The target is a DUF559 domain-containing protein from Actinomycetes, or possibly one domain of it. The binding site is a largely hydrophobic patch formed by its N-terminal loop and the helices that follow, with charged residues around the rim.

Target sequence: MTVDDFPLVHPAEVVACALTCLDELDAICVADAALNHGDTTKEEIAELLVGRYSKAARLRLDQADAAARSHVETRTRLCLRETGLRVETGVVLEGIGEVDALVEGWLIVEDDGFEFHSSKEQFVRDRHRDQRALAAGYVPLRLTYDDVAAGEKAIVGIVSRALRGIAHSQRLYIPENRTVLRNLGWV

Starting design, a 66-residue minibinder: MATKEEILEKYREAREAIFAPPPDDDDDDDRRRRFRRFFRRRRGIDIELFYRFLRAGRELKRLLRQ

A model of the two together, with the target as the first chain:
Amino acid sequence: MTVDDFPLVHPAEVVACALTCLDELDAICVADAALNHGDTTKEEIAELLVGRYSKAARLRLDQADAAARSHVETRTRLCLRETGLRVETGVVLEGIGEVDALVEGWLIVEDDGFEFHSSKEQFVRDRHRDQRALAAGYVPLRLTYDDVAAGEKAIVGIVSRALRGIAHSQRLYIPENRTVLRNLGWV
Amino acid sequence: MATKEEILEKYREAREAIFAPPPDDDDDDDRRRRFRRFFRRRRGIDIELFYRFLRAGRELKRLLRQ
């Protein structure tokens, strides 16, 4: 591939190399990034994955998802899907916005950014977003950078414990005391 | 904004780190097969080199369209 007078390697060739040369998780991270930025398409990449040794690379390409905005989203999604959990990505929830992963239809799993929050306004917006998620019946769960860096077992363990704990605590608290109800504005 | 030459240099560095210069061989009319042979030889490549390569390619495309 060339761009005008300069000989460039087509992005599909770069991704095809990653799918054959890197470990599976890393390879899919590269594919996701290229797809998300619009550098190439799955069709273009698939055309390059031919021959008897390309079966594994094609299976990895099938797992790629253009909706992943960072490698952390890719890693989290794949780790959770390997457990058999239902994981939806790129879902926009009313009043909340786009979430990194929606697990089992109600657990919002999001990765904290690698950047420190330096804005008070951004911090407050994030807290209000969490409040809206809870009020709408979702449970926000944030993974730290260290959680994701610790790898698959850490990610799955955190999510698994959260799912178990929340499922156990689904007994609703509804106060019967009229003073409490009045003070909360429920009556 | 980086010059075209600066971006080309970054791109070339990433290309060499991942691919090495393509060999001159007689089987070059099957670019896909030759491409796969190069990549199998490049085991242990750092994922960051792939990100740099894609990013540099995007920068070059953006610059060349201006």
């Amino acid at each position: 591939m060339t761009v005008d007078d300069f000989p460039l390697v087509h992005p599909a060739e770069v991704v095809a190399c990653a799918l054959t040369c890197l470990d599976e998780l890393d390879a899919i991270c590269v594919a996701d990034a290229a797809l998300n930025h619009g550098d190439t398409t799955k069709e273009e990449i698939a055309e390059l994955l031919v021959g008897r040794y390309s079966k594994a690379a094609r299976l990895r390409l099938d797992q790629a998802d253009a909706a992943a905005r960072s490698h952390v989203e890719t890693r989290t999604r794949l780790c959770l899907r390997e457990t058999g959990l239902r994981v939806e990505t790129g879902v926009v929830l009313e009043g909340i916005g786009e979430v990194d992963a929606l697990v089992e239809g109600w657990l919002i799993v999001e990765d904290d950014g690698f950047e420190f929050h330096s804005s008070k306004e951004q911090f407050v917006r994030d807290r209000h977003r969490d409040q809206r998620a809870l009020a709408a019946g979702y449970v926000p769960l944030r993974l730290t950078y260290d959680d994701v860096a610790a790898g698959e077992k850490a990610i799955v363990g955190i999510v698994s414990r959260a799912l178990r704990g929340i499922a156990h605590s689904q007994r609703l608290y509804i106060p019967e005391n009229r003073t409490v109800l009045r003070n909360l504005g429920w009556v | 904004m980086a010059t075209k030459e600066e971006i080309l240099e970054k791109y070339r560095e990433a290309r060499e780190a991942i691919f090495a210069p393509p060999p001159d061989d007689d089987d070059d009319d099957d670019r896909r097969r030759r491409f796969r042979r190069f990549f199998r030889r490049r085991r242990g490549i750092d994922i960051e080199l792939f990100y740099r390569f894609l990013r540099a390619g995007r920068e070059l495309k953006r610059l060349l369209r201006q």

The starting binder laid helix 1 along the target's Phe6, Leu8 and Val9, and helix 3 across the target's Val14, Val30 and their neighbors. All structures and binding effects here were computed, and none has been tested by experiment.

## Variant 1

The edits I45M, in a loop, and I47K and F53S, in helix 3, had a strongly negative predicted effect. The binder's Ile45 had only grazed the target's Leu22, but Ile47 had rested against the target's Asp26 and Val30, and Phe53 against Val9 and Val14. The variant could not be placed reliably. Putting polar side chains over these valines may have weakened the hydrophobic interface.

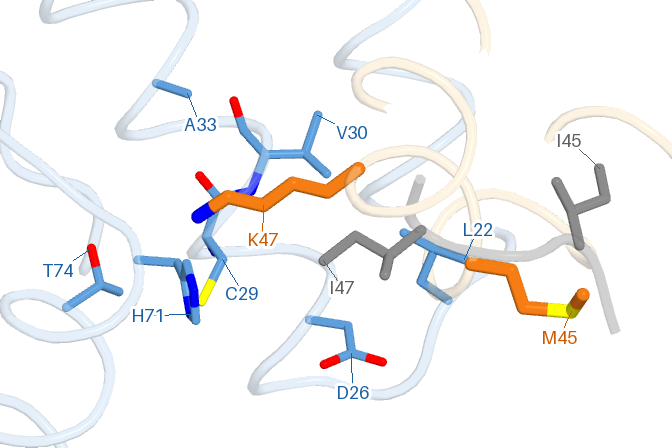
I47K and I45M overlaid on the earlier pose, with old side chains gray, new ones orange and target residues, including Leu22, Asp26 and Val30, blue. Here and below, any dashes link polar atoms that lie close in one sampled model; the description keeps to bonds found in a majority of the models.

## Variant 2

Together, R15K in helix 1, R42V in a loop and I47V in helix 3 were expected to reduce affinity sharply. The original side chains had met the target's Val9, Cys21 (faintly), and Asp26 and Val30, respectively. No dependable pose emerged, and the old contacts do not explain so large a loss from mostly conservative edits.

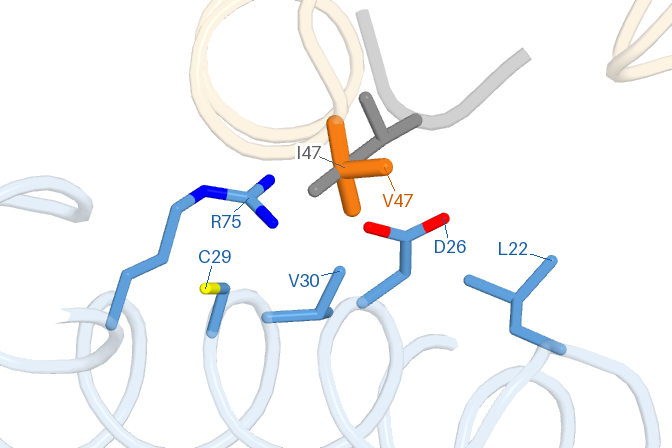
I47V beside the target's Asp26, Cys29 and Val30.

## Variant 3

The helix 3 pair I47A and Y51K was expected to enhance affinity. Ala47 kept the target's Asp26 and Lys51 kept its Ala33, while both let go of Val30. Less bulk may have let the helix settle differently, since the pose shifted. The binder's Arg40 reached the target's Cys21, and Arg41 formed a salt bridge with the target's Asp23. In exchange, the binder's Leu54 left the target's Ala34, and Arg37 came near the target's like-charged Arg60. This became the working design.

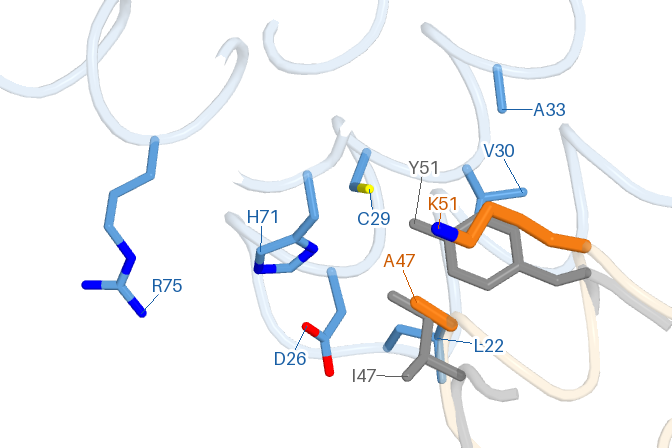
I47A and Y51K near the target's Asp26, Val30 and Ala33.

## Variant 4

Combining I18L in helix 1 with F50Y and K61S in helix 3 gave a large negative predicted effect and an uncertain pose. The binder's Ile18 and Lys61 had only brushed the target, whereas Phe50 had nestled among the target's Val14, Cys17, Ala18, Leu22 and Val30. A tyrosine hydroxyl might be costly to bury there, though that edit was not isolated.

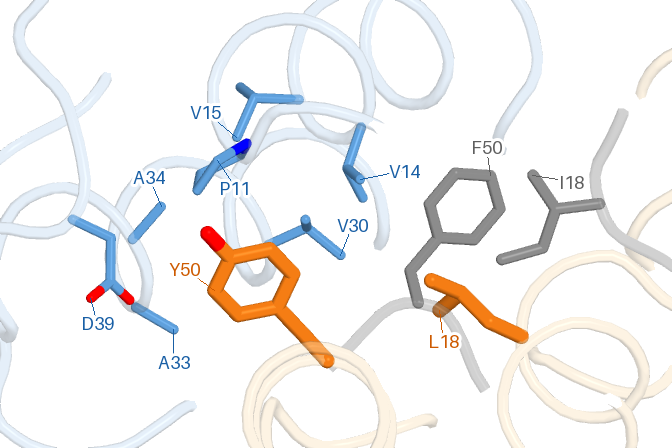
F50Y and I18L, with the target's Val14, Val30 and Ala34.

## Variant 5

D28Y in helix 2 and the loop edit R37Q were expected to reduce affinity. Tyr28 gained a marginal contact with the target's Leu48, where aspartate had made nothing lasting. Gln37 removed the like-charge encounter with the target's Arg60 and found no new partner. That should relieve repulsion, so the contacts leave this outcome unexplained.

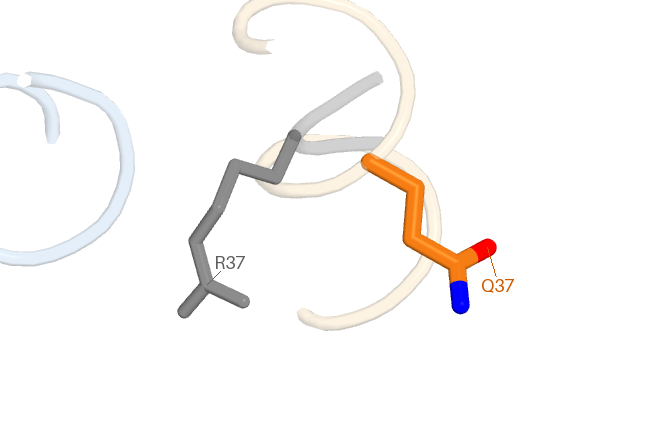
R37Q, with the old binder overlaid on the new pose and no target residue near enough to draw.

## Variant 6

With Y11L in helix 1 and D29N in helix 2, the predicted effect was strongly negative. The binder's Tyr11 had leaned on the target's Leu8 and hydrogen-bonded to the Val9 backbone, while Asp29 had touched and hydrogen-bonded to the target's Tyr53. The new pose was unreliable. Leucine's side chain cannot form a hydrogen bond, which may account for part of the loss.

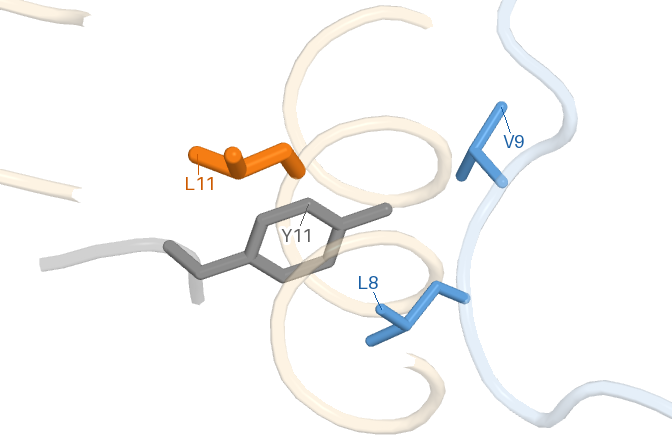
Y11L overlaid on the earlier pose, beside the target's Leu8 and Val9.

## Variant 7

F53R and R58N, both in helix 3, were expected to reduce affinity greatly. The binder's Phe53 had covered the target's Val9 and Val14, and Arg58 had lain against the target's His37 and formed a salt bridge with Asp39. No convincing pose remained. Placing a charge on a hydrophobic patch while removing one from an ion pair could have hurt at both places.

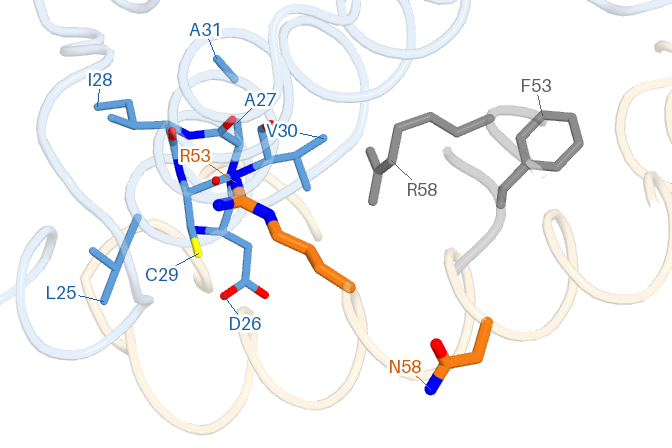
F53R and R58N overlaid on the earlier pose, with target residues Leu25 to Ala31.

## Variant 8

The loop edits F38L and F39M, joined by F50I in helix 3, had a markedly negative predicted effect. Neither loop position held a stable contact in the working design or the variant. Ile50 retained the target's Ala18, Leu22 and Val30 but lost Val14 and Cys17. The thinner packing may have mattered in this pose, even though the binder's Arg37 no longer sat near the target's Arg60.

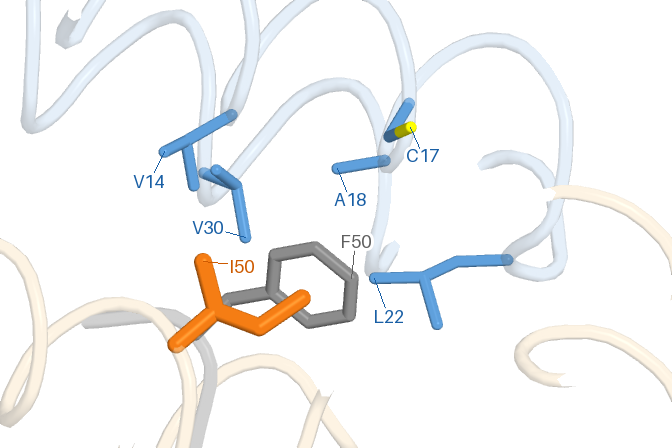
F50I among the target's Val14, Cys17, Ala18, Leu22 and Val30.

## Variant 9

A steep drop in affinity was predicted for K51V, L54Y and K61H, all in helix 3. The binder's Lys51 had touched the target's Ala33, Leu54 had fitted against Pro11 and Val14, and Lys61 had skimmed Leu8. The variant's placement was uncertain. Tyrosine may be too large for leucine's space, and valine is a poorer helix former than lysine.

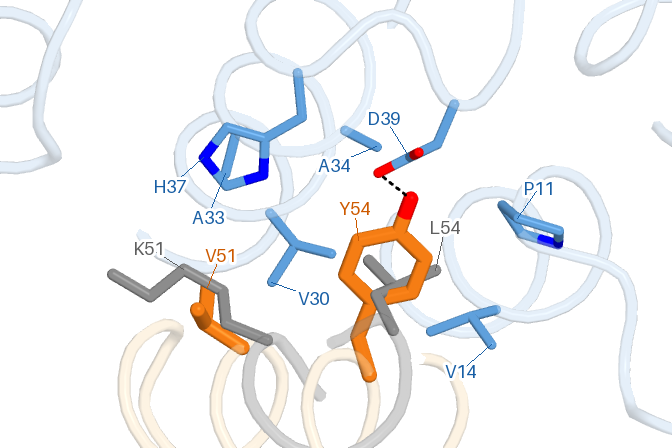
L54Y and K51V near the target's Pro11, Val14 and Ala33.

## Variant 10

For F50V, K61R and L64A, also in helix 3, the predicted effect was positive. Val50 kept only the target's Val30 from phenylalanine's broad footprint, and Ala64 newly brushed Met1 and Val3. Where lysine had just reached the target's Leu8, Arg61 lay against Met1, Leu8 and Pro11 and hydrogen-bonded to the Val9 backbone.

The pose shifted, pairing the binder's Lys4 with the target's Asp4 and bringing the binder's Phe35 onto the target's Glu13 and Ala16. The binder's Arg37, Arg40 and Arg41 lost the neighbors they had gained in variant 3. The new contacts plausibly outweighed the lost packing, though no edit can be credited alone. This became the working design.

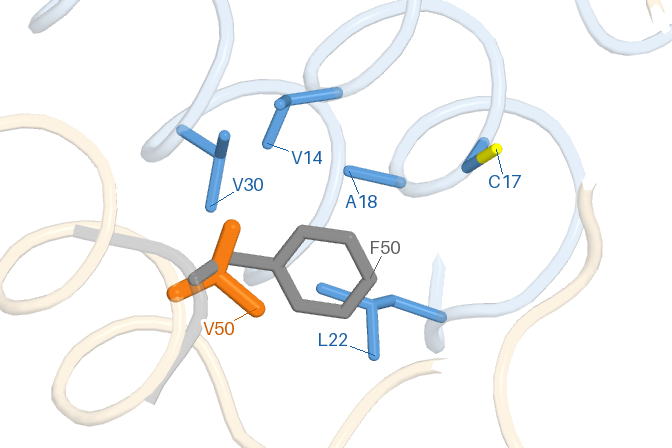
F50V with the target's Val14, Cys17, Ala18, Leu22 and Val30.

## Variant 11

The loop edits R34F and F35K left predicted affinity essentially unchanged. The binder's Arg34 had rested on the target's Leu48 and Val50, whereas Phe34 only grazed Val50. Lys35 gave up phenylalanine's contacts with the target's Glu13, Ala16, Cys17 and Leu48. A new backbone hydrogen bond between the binder's Arg37 and the target's Glu13 may have compensated. The edits were not kept.

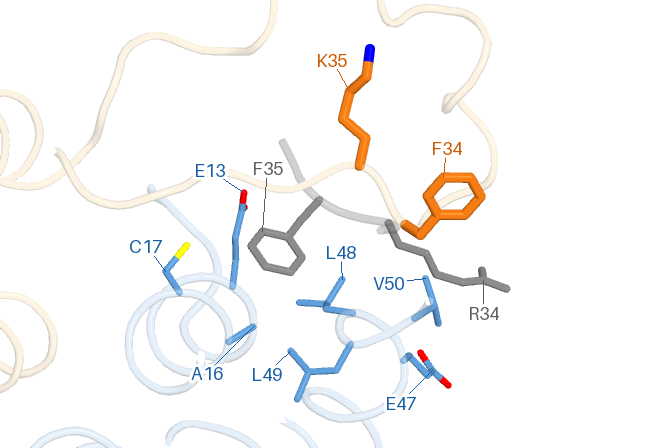
F35K and R34F near the target's Glu13, Ala16, Leu48 and Val50.

## Variant 12

F39L in the loop and R61F in helix 3 were expected to reduce affinity substantially. In the working design's shifted pose, Phe39 had covered the target's Cys17, Ala18, Cys21 and Leu22, but leucine held none of them. Phe61 touched the target's Met1, Val3 and Leu8 while losing Pro11 and the hydrogen bond to Val9. The binder's Phe35 and Arg37 also left the target's Glu13. Small gains elsewhere apparently could not offset these losses.

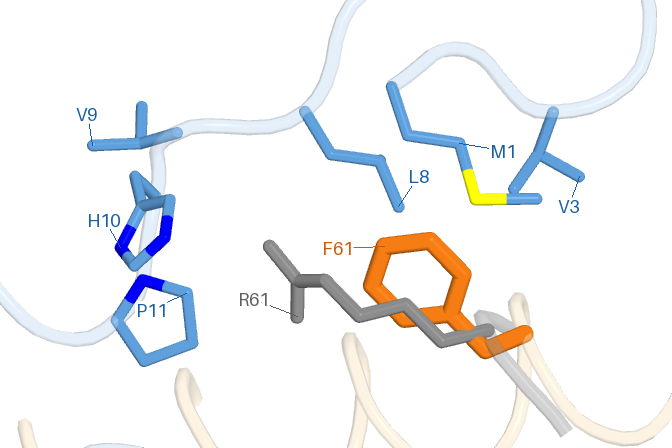
R61F beside the target's Met1, Val3, Leu8, Val9 and Pro11.

## Variant 13

The predicted effect of R15E in helix 1, F35L in the loop and E48D in helix 3 was strongly negative. The binder's Arg15 had touched the target's Phe6 and Val9 and hydrogen-bonded to the Pro7 backbone; glutamate merely brushed Val9. Leu35 moved onto the target's Val14 and Cys17, and Asp48 lost a faint contact with His71. The pose shifted and the binder's Lys4 and Tyr11 also lost contacts, suggesting that helix 1 had loosened.

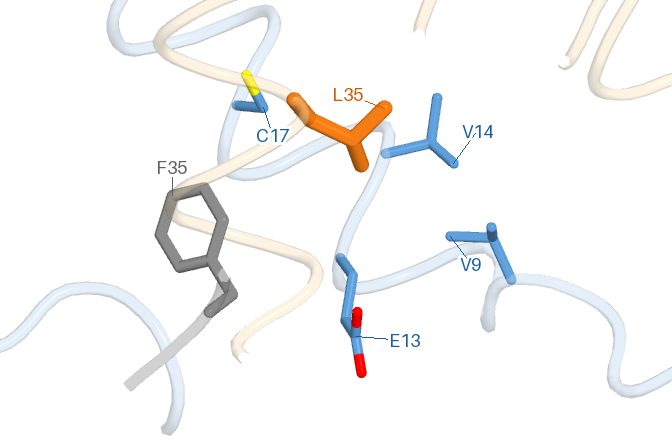
F35L near the target's Glu13, Val14 and Cys17, with the old binder overlaid on the new pose.

## Variant 14

K4R and L8M, both in helix 1, had a neutral predicted effect. Arg4 preserved the salt bridge with the target's Asp4, and Met8 still met the target's Phe6, as might be expected of chemically similar replacements. The binder's Ala47 and Leu60 lost the target's Cys29 and Val3, respectively, at little apparent cost. The working design stayed as it was.

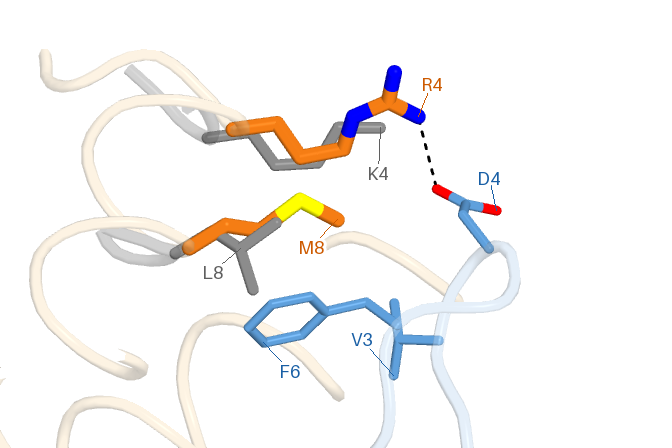
L8M and K4R beside the target's Val3, Asp4 and Phe6.

## Variant 15

K4F in helix 1, with R58Q and R61Y in helix 3, was expected to reduce affinity severely. The binder's Lys4 and Arg58 had formed salt bridges with the target's Asp4 and Asp39, and Arg61 had hydrogen-bonded to the Val9 backbone. The variant had no trustworthy pose, perhaps because uncharged replacements could not sustain those ion pairs.

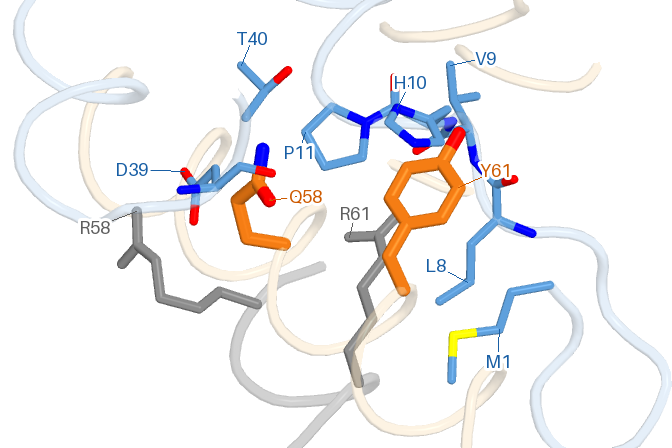
R61Y and R58Q overlaid on the earlier pose, near the target's Leu8, Val9 and Asp39.

## Variant 16

Pairing F35T in the loop with L60E in helix 3 produced a large negative predicted effect, and the pose was doubtful. The binder's Phe35 had covered the target's Ala16 and its neighbors, and Leu60 had met the target's Val3 and Leu8. Since variant 11 tolerated losing Phe35, glutamate against those hydrophobic residues seems the likelier problem.

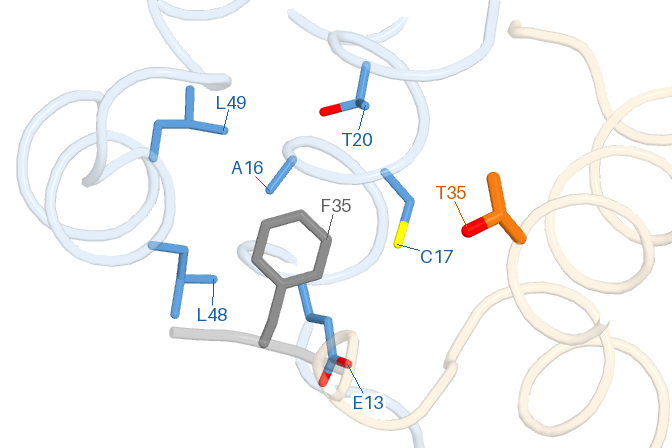
F35T overlaid on the earlier pose, near the target's Glu13, Ala16, Cys17 and Leu48.

## Variant 17

The loop edits F19M and F35R, plus K51Y in helix 3, were expected to reduce affinity. Tyr51 met the target's Cys29, Val30 and Ala33, just as lysine had. However, Met19 lost phenylalanine's hold on the target's Val9 and Cys17, Arg35 found no steady partner, and the binder's Arg37 left the target's Val9 and Glu13, breaking a salt bridge. The cost therefore probably arose in the loops.

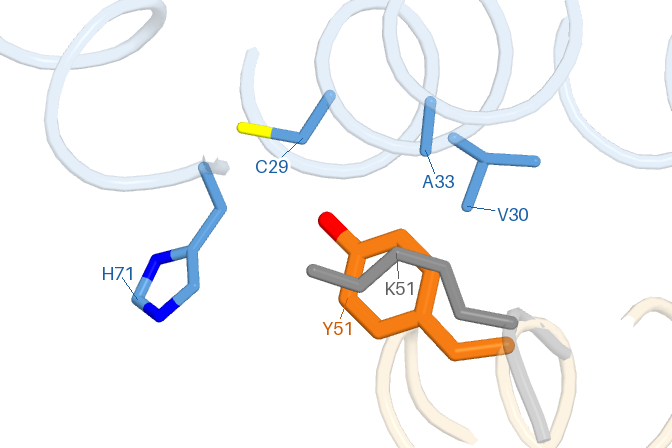
K51Y beside the target's Cys29, Val30 and Ala33.

## Variant 18

R15Y in helix 1, R32M in helix 2 and R58T in helix 3 had a negative predicted effect. Tyr15 kept the target's Phe6 and Val9 but lost the hydrogen bond to Pro7. Met32 traded the target's Tyr53 for Ala16 and Leu48. Thr58 left the target's His37 and replaced the Asp39 salt bridge with a hydrogen bond. Weaker polar anchoring, along with some lost loop contacts, may explain the decline.

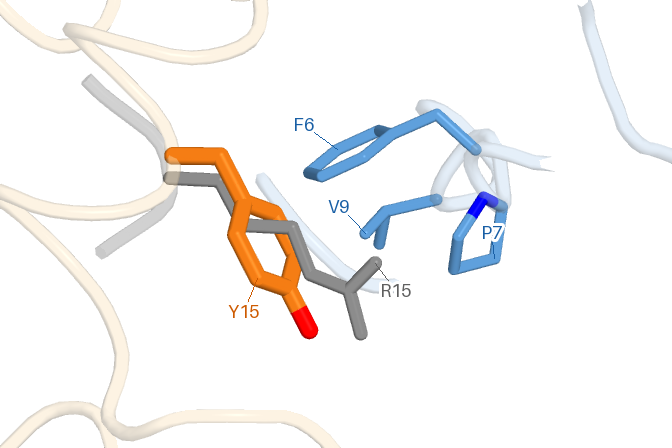
R15Y beside the target's Phe6, Pro7 and Val9.

## The final design

The best design was variant 10, carrying I47A, F50V, Y51K, K61R and L64A. Its modeled interface was confident, and its predicted affinity was far better than the starting design's.

Final sequence: MATKEEILEKYREAREAIFAPPPDDDDDDDRRRRFRRFFRRRRGIDAELVKRFLRAGRELRRLARQ

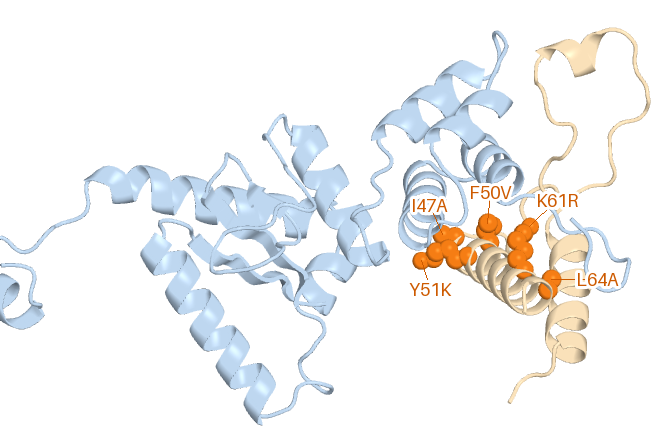
The final complex, with the target pale blue, the binder pale orange and side chains changed from the start as orange spheres.

## What this target wants from a binder

Because edits came in groups, these preferences are inferences. The predictions favor hydrophobic cover for the target's N-terminal loop and adjoining helix, supplied by the binder's Leu8 (or methionine), Phe19, Phe39, Phe53, Leu54 and Leu60. They also favor side chains that both lie against that loop and hydrogen-bond to its backbone, as Tyr11, Arg15 and Arg61 did.

At the rim, the predictions favor lysine or arginine at binder position 4 for the target's Asp4, Arg37 for its Glu13, and Arg58 for its Asp39. Near the target's Asp26 and Val30, they favor compact Ala47 and Val50 alongside Lys51, although Val50 was modeled only together with Arg61 and Ala64.

The predictions argue against polar or charged side chains at binder positions 53 and 60, tyrosine at 50 or 54, and giving up the backbone hydrogen bonds or rim salt bridges.